# Designing a minibinder for a Bradyrhizobium DUF1285 protein

The target is a DUF1285 domain-containing protein from Bradyrhizobium.

Target sequence: MQAARPSDLALSPLRLLAGRDLRSFAGLAHPTSLDDVAAVFDLDRSWHGQGALGSARHRTDWFNAAAAGFARGARVWANDGTVVLIDATDVVLVEPLPSLLDALGEPETRLNSFQGTFEVEANEYVYAQRGLTLYVNRAVDTTLRIAAFAPGSLERYQRDLRLDLQMKRLPPSRGPSGDRLP

Starting binder: LPDKELMLSPQELSDLMTPEDRKLYEKFKKIFPNSGSREIKKEAFKEMDKLMDKTVERLERERNQ

Here is the predicted structure of the unmutated complex.
């Protein structure tokens, strides 16, 4: 057994995600570390943000990661180096949406989410037991966003993991940094 | 510590609004449970979104002073 390498159990789901082939995706391993992500994605640990996840509003750090076919990168949400969610917009999936949905089957539920100022009815397809959520536009059969996490209950997804797409970005300060020195 | 990019929820943004803007925001927020009209809800949501964007813009200016 090679010591200090990322867990093989963690790498397989990350490779499926990075390869944009979600037909057999069955969720992130628990635990998955930032080091595991870095073995598969180009993870930027120097840049990060913070937001809230789930209806419980868990304040969680996130980091940017890059891979081919992730036109806007991915956000890697982590607590103390342990990944809880990876989400991305504008990902070019291997399968067109109708084919992917045929492979995944019926979601456990479809929730209303937001696209800009619009609440979009039933476009958040949740596969919590597979650790996957797809945000879709069925009028044109496109996938607007994906979210990947460890498999679990729908209740856990809603309480602890669900993105709040009404959140707004406040960029980091570019002003003088003197007040922040010790 | 360096400042982080923050993702702020509507509740967090409403808490950071001026008293005048928060009063208006709360007025629009009350429309959602009390209206059956999709068009009225959509317009209320647009106004709330404008107030949230206004607040983000002010906070950004304050951070960059």

All structures and outcomes here are predicted rather than measured, and real binding may differ.

## The N-terminal loop, the strand and helix 3

The first step mutates the binder's N-terminal loop with K4R, and computed binding stays about level. Arginine keeps lysine's contact with target H48 and its salt bridge to target D61, and also reaches target Q50. The added contact brings no clear benefit, so the starting design remains the baseline.

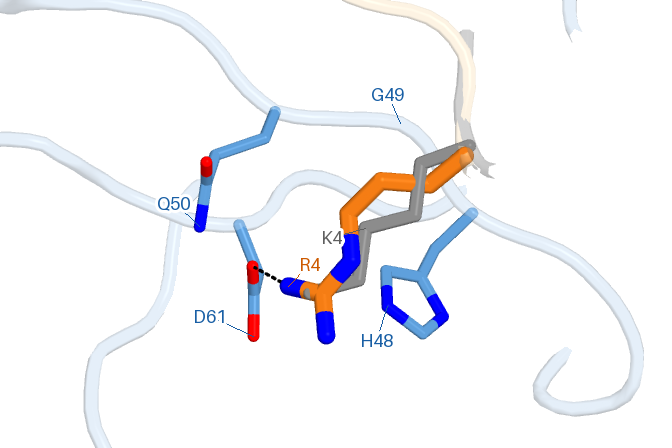
K4R, with the old side chain in gray, the new one in orange and target H48, Q50 and D61 in blue. In every panel, a dashed line is a polar contact in that particular model; some don't hold up in repeat predictions, and the text doesn't count them.

With M7V, in the binder's strand, the modelled interface deteriorates sharply. Methionine pairs its backbone with target Q50 and lies against target Q50, G51, M167 and R169. The valine variant cannot be placed reliably, which suggests that a short, branched side chain cannot span this surface.

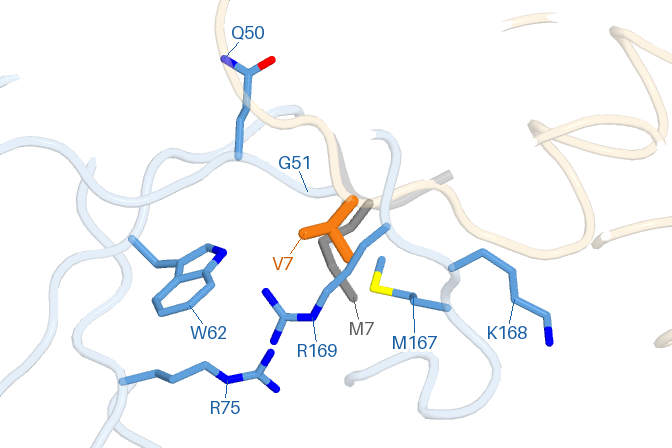
M7V beside target Q50, G51, M167 and R169.

R63I, in helix 3, is computed to be unfavorable. Isoleucine touches target L170 and S173 but lacks the hydrogen bonds that arginine makes with target P171 and S173. Nonpolar contact alone seems a poor substitute.

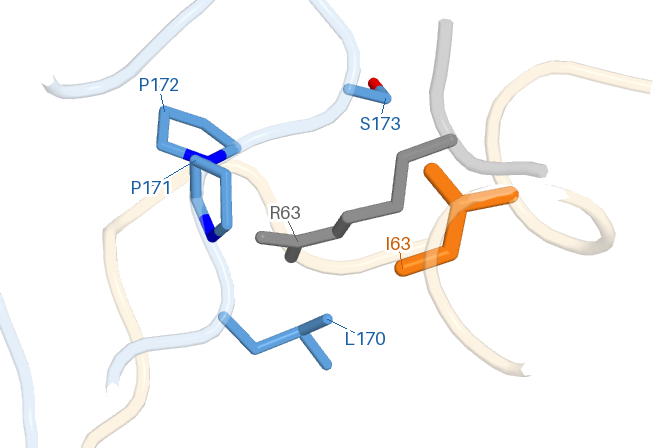
R63I next to target L170, P171 and S173.

The next step combines L1M/E5D/S14K/M52R, and computed binding goes far down. Aspartate at binder position 5 keeps the salt bridge to target R169 but trades contact with target W47 and W62 for P172. Binder R52 lies against target K168 as methionine does, possibly bringing like charges together. Binder positions 1 and 14 make no lasting contact, and no single mutation can be blamed.

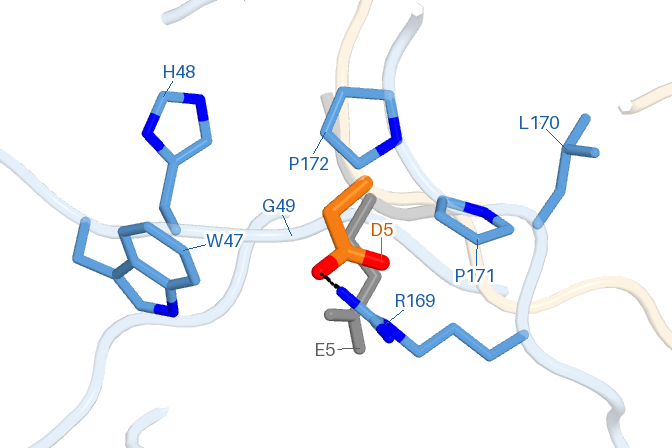
E5D among target W47, R169 and P172.

With K4I, the modelled interface improves, and this design becomes the baseline. Isoleucine gives up target H48 and the salt bridge to target D61, and rests against target Q50. Arginine also reaches that glutamine, so the contact alone is not the explanation. Isoleucine's branching at the beta carbon may favor an extended backbone just ahead of the strand.

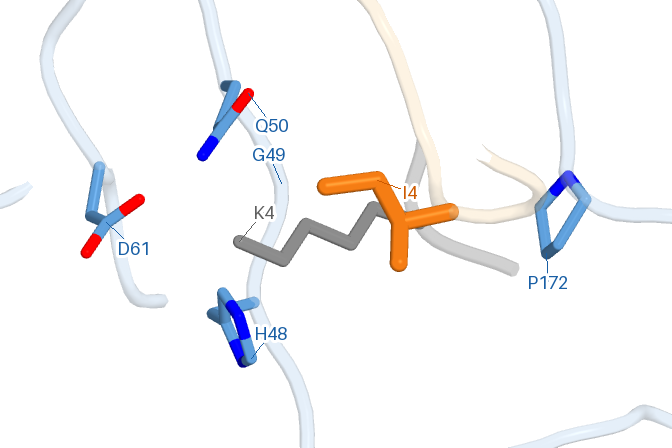
K4I near target H48, Q50 and D61.

## The strand and the helices beside it

L1H/E5D/F45L/L59F is computed to be strongly unfavorable. Binder L45 loses the aromatic contact with target F114, touching target T117 and F118, while binder F59 comes away from target L170. Binder D5 keeps its salt bridge but loses target W47, and binder H1 has no stable partner. Poorer packing along helix 3 is a plausible cause, though this step does not isolate it.

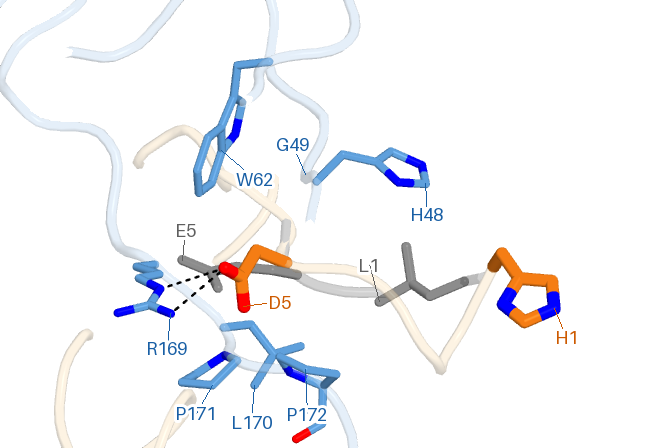
E5D and L1H with target W62, R169, L170 and P172.

Computed binding goes down steeply with L8F/P10F/F45K/M52E. Binder F8 and E52 keep the contacts of the residues they replace, but binder F10 leaves target Q166, and binder K45 leaves target F114 and T117. Lysine is a poor chemical match for an aromatic patch, which may contribute. New hydrogen bonds elsewhere, to target R57 and R59, evidently do not compensate.

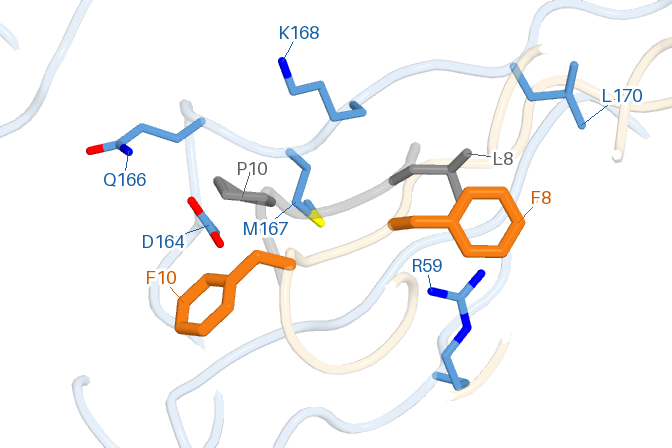
L8F and P10F alongside target Q166, K168 and L170.

Under E5V/L6S/P10K/K42Y, the modelled interface deteriorates greatly. The variant's placement is too uncertain for its contacts to be read. In the baseline, binder E5 forms a salt bridge with target R169, while binder L6, P10 and K42 lie against target L170, Q166 and F118, respectively. Removing both charge and nonpolar bulk from the strand may be part of the problem.

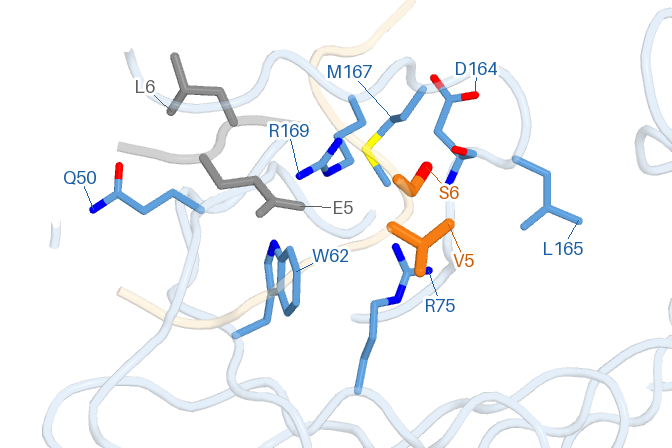
E5V and L6S, superimposed on the baseline's pose, with target Q50, W62, M167 and R169.

L13W, in helix 1, sends computed binding far down. Tryptophan keeps leucine's contact with target K168 and adds a hydrogen bond to the backbone of target Q166. However, the binder moves on the target, and binder D3 loses its hold on target S173. The large ring probably does not fit the original arrangement, so a local gain comes with wider disruption.

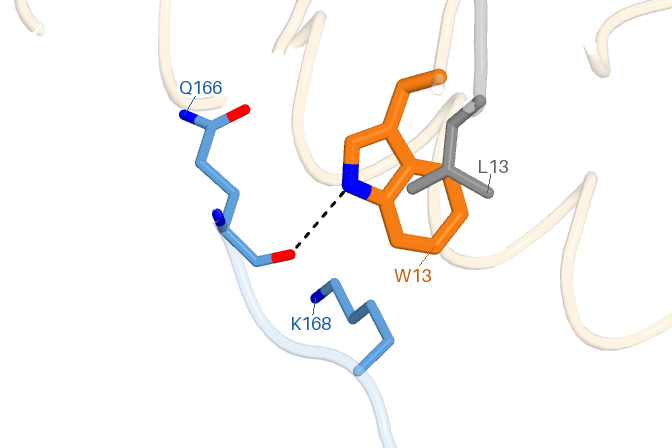
L13W with target Q166 and K168, the old binder overlaid on the new pose.

## Around target K168 and the binder's ends

D53N leaves computed binding essentially unchanged and is not carried forward at this step. The salt bridge to target K168 becomes a hydrogen bond. A neutral partner appears sufficient, perhaps because binder D49 already offers that lysine a negative charge.

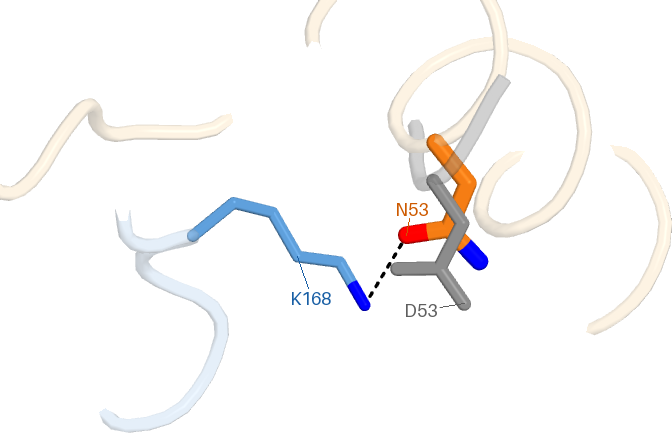
D53N beside target K168.

L1D is computed to be unfavorable. Leucine only grazes target L170, and aspartate makes no consistent contact. Binder D3 loses a hydrogen bond to the backbone of target S173, which hints at an indirect effect on the loop, but the direct contacts explain little.

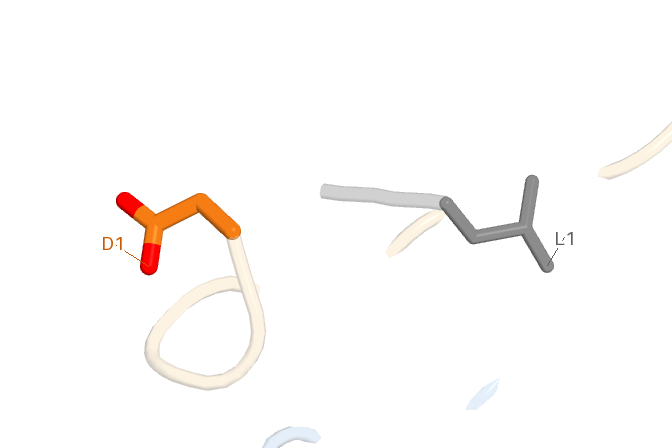
L1D, with the old binder overlaid on the new pose and no target residue near enough to draw.

With R63K, computed binding goes down. Lysine keeps the contacts with target L170 and S173 and the hydrogen bond to the backbone of target P171, and adds target P172, so the contacts do not account for the decline. Since isoleucine also falls short here, arginine's broad, flat guanidinium group may suit this target loop.

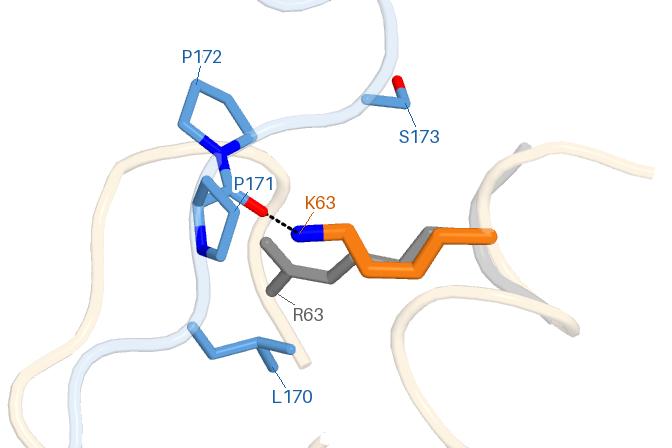
R63K against target L170, P171, P172 and S173.

The modelled interface deteriorates with Q11N/L13F/D49E/E60M. Binder E49 keeps the salt bridge to target K168 but no longer touches target T117, while the other mutated positions keep their partners. Elsewhere on helix 3, binder K42, V56 and N64 lose contact with target F118, K168 and R174, respectively. The helix may sit less snugly, though which mutation is responsible is unclear.

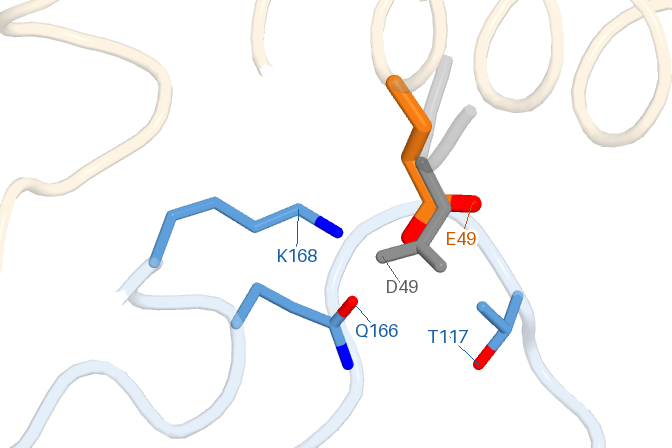
D49E near target T117, Q166 and K168.

## The strand between target Q50 and L170

Computed binding goes up with E5D/D15E/P33N/D53N, and all four mutations join K4I in the baseline. Binder D5 keeps its backbone pairing with target Q50, its contact with target W62 and its salt bridge to target R169, while exchanging target W47 for P172. Binder N53 hydrogen-bonds to target K168, binder E15 and N33 have no stable target partners, and binder E60 gains a salt bridge to target R180.

The credit belongs to the combination. D53N alone is neutral, and E5D also appears in two strongly unfavorable steps, which shows how little a group's result says about any one member.

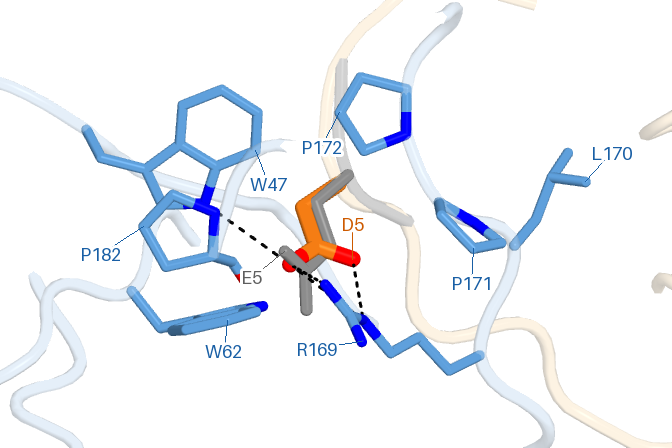
E5D with target W47, W62, R169 and P172.

D5V is computed to be unfavorable. Valine preserves the backbone pairing and the packing, and even reaches target L181, but it cannot form the salt bridge to target R169. Because this mutation comes alone, it is good evidence that the negative charge matters.

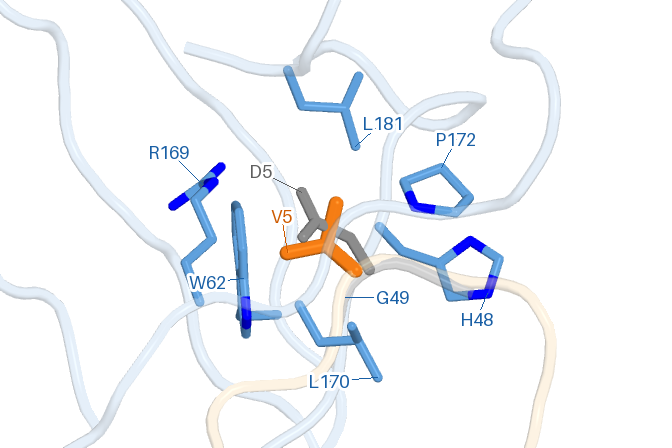
D5V among target W62, R169, P172 and L181.

With P2R/L6F/P10H/E12D, the modelled interface deteriorates severely. The binder changes position, and its F6 has neither the backbone pairing nor the packing that leucine makes with target L170. Binder H10 leaves target Q166, and binder R2 loses a faint contact with target Q50. Binder D12 swaps the salt bridge to target R59 for a hydrogen bond to the backbone of target T117. So broad a rearrangement cannot be traced to one mutation.

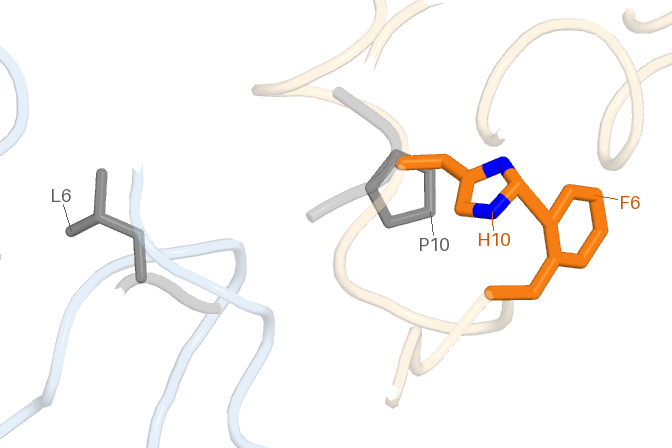
L6F and P10H, with the old binder overlaid on the new pose and no target residue within drawing range.

D5E/L6I/P10A/V56M takes computed binding far down. Binder E5 keeps the salt bridge to target R169. Binder I6 still pairs with the backbone of target L170 but stops packing against it, and binder L8 loses that packing too. Binder A10 leaves target Q166 and only brushes D164, while binder M56 adds target R169. Looser nonpolar cover around target L170 is one plausible reading.

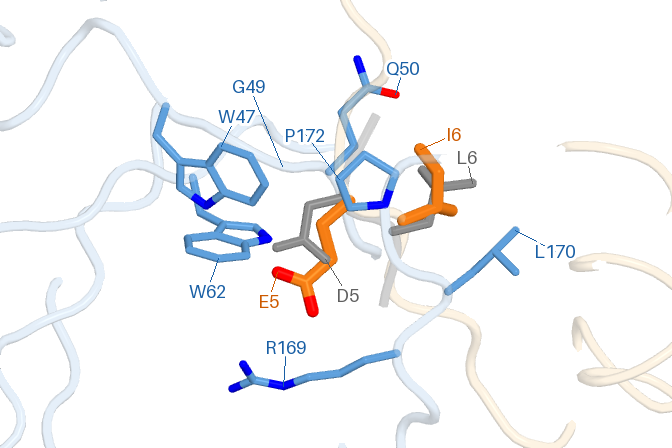
D5E and L6I beside target Q50, W62, R169 and L170.

L8I is computed to be unfavorable. Isoleucine keeps the backbone hydrogen bond to target K168 and the contact with target L170. The losses lie elsewhere, as binder D49 leaves target T117 and binder E60 loses its salt bridge to target R180. Moving the side chain's branch point may alter how helix 3 settles beside the strand.

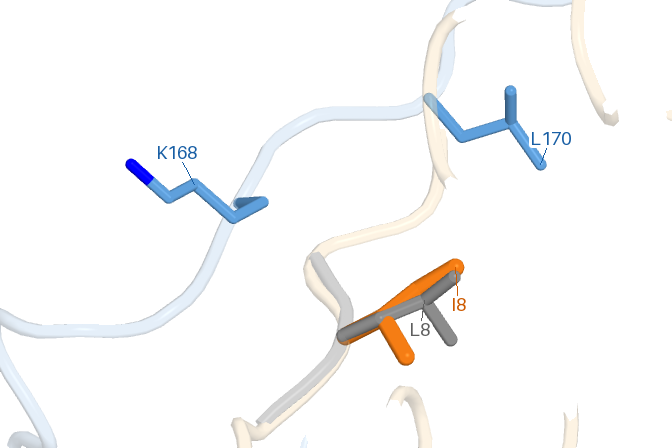
L8I next to target K168 and L170.

## The interface as a whole

The best design carries K4I/E5D/D15E/P33N/D53N. Its computed binding is far better than that of the starting binder, and its interface is predicted with confidence.

Final binder: LPDIDLMLSPQELSELMTPEDRKLYEKFKKIFNNSGSREIKKEAFKEMDKLMNKTVERLERERNQ

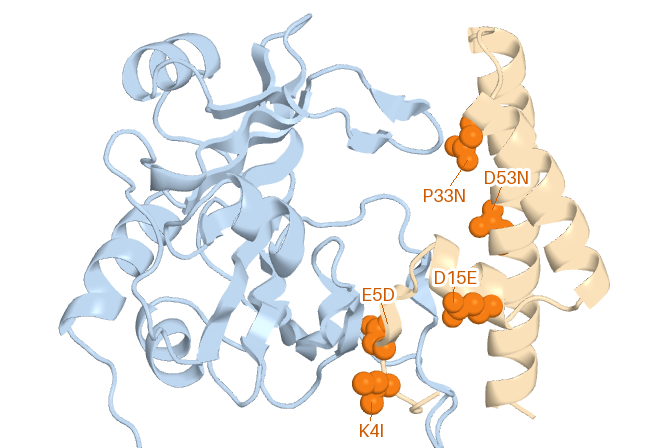
The final complex, with the target in pale blue, the binder in pale orange and side chains that differ from the start as orange spheres.

The predictions favor a binder strand whose backbone pairs with target Q50 on one side and target K168 and L170 on the other. Along the binder, they favor isoleucine at position 4, an acidic residue at 5 facing target R169, the long side chain of methionine at 7, and leucines at 6 and 8 against target L170.

In the binder's helices, they favor leucine over tryptophan at 13 and arginine at 63, with either aspartate or asparagine at 53 meeting target K168. The best design also retains binder P10, acidic E12 and D49, aromatic F45, and nonpolar M52, V56 and L59, although these are tested only in combinations.

The changes to avoid, as modelled, are valine at binder position 5 or 7, a bulky ring like tryptophan's at 13, and aspartate at 1. Even conservative swaps such as L8I and R63K lower computed binding, so side-chain shape appears to matter here alongside charge and polarity.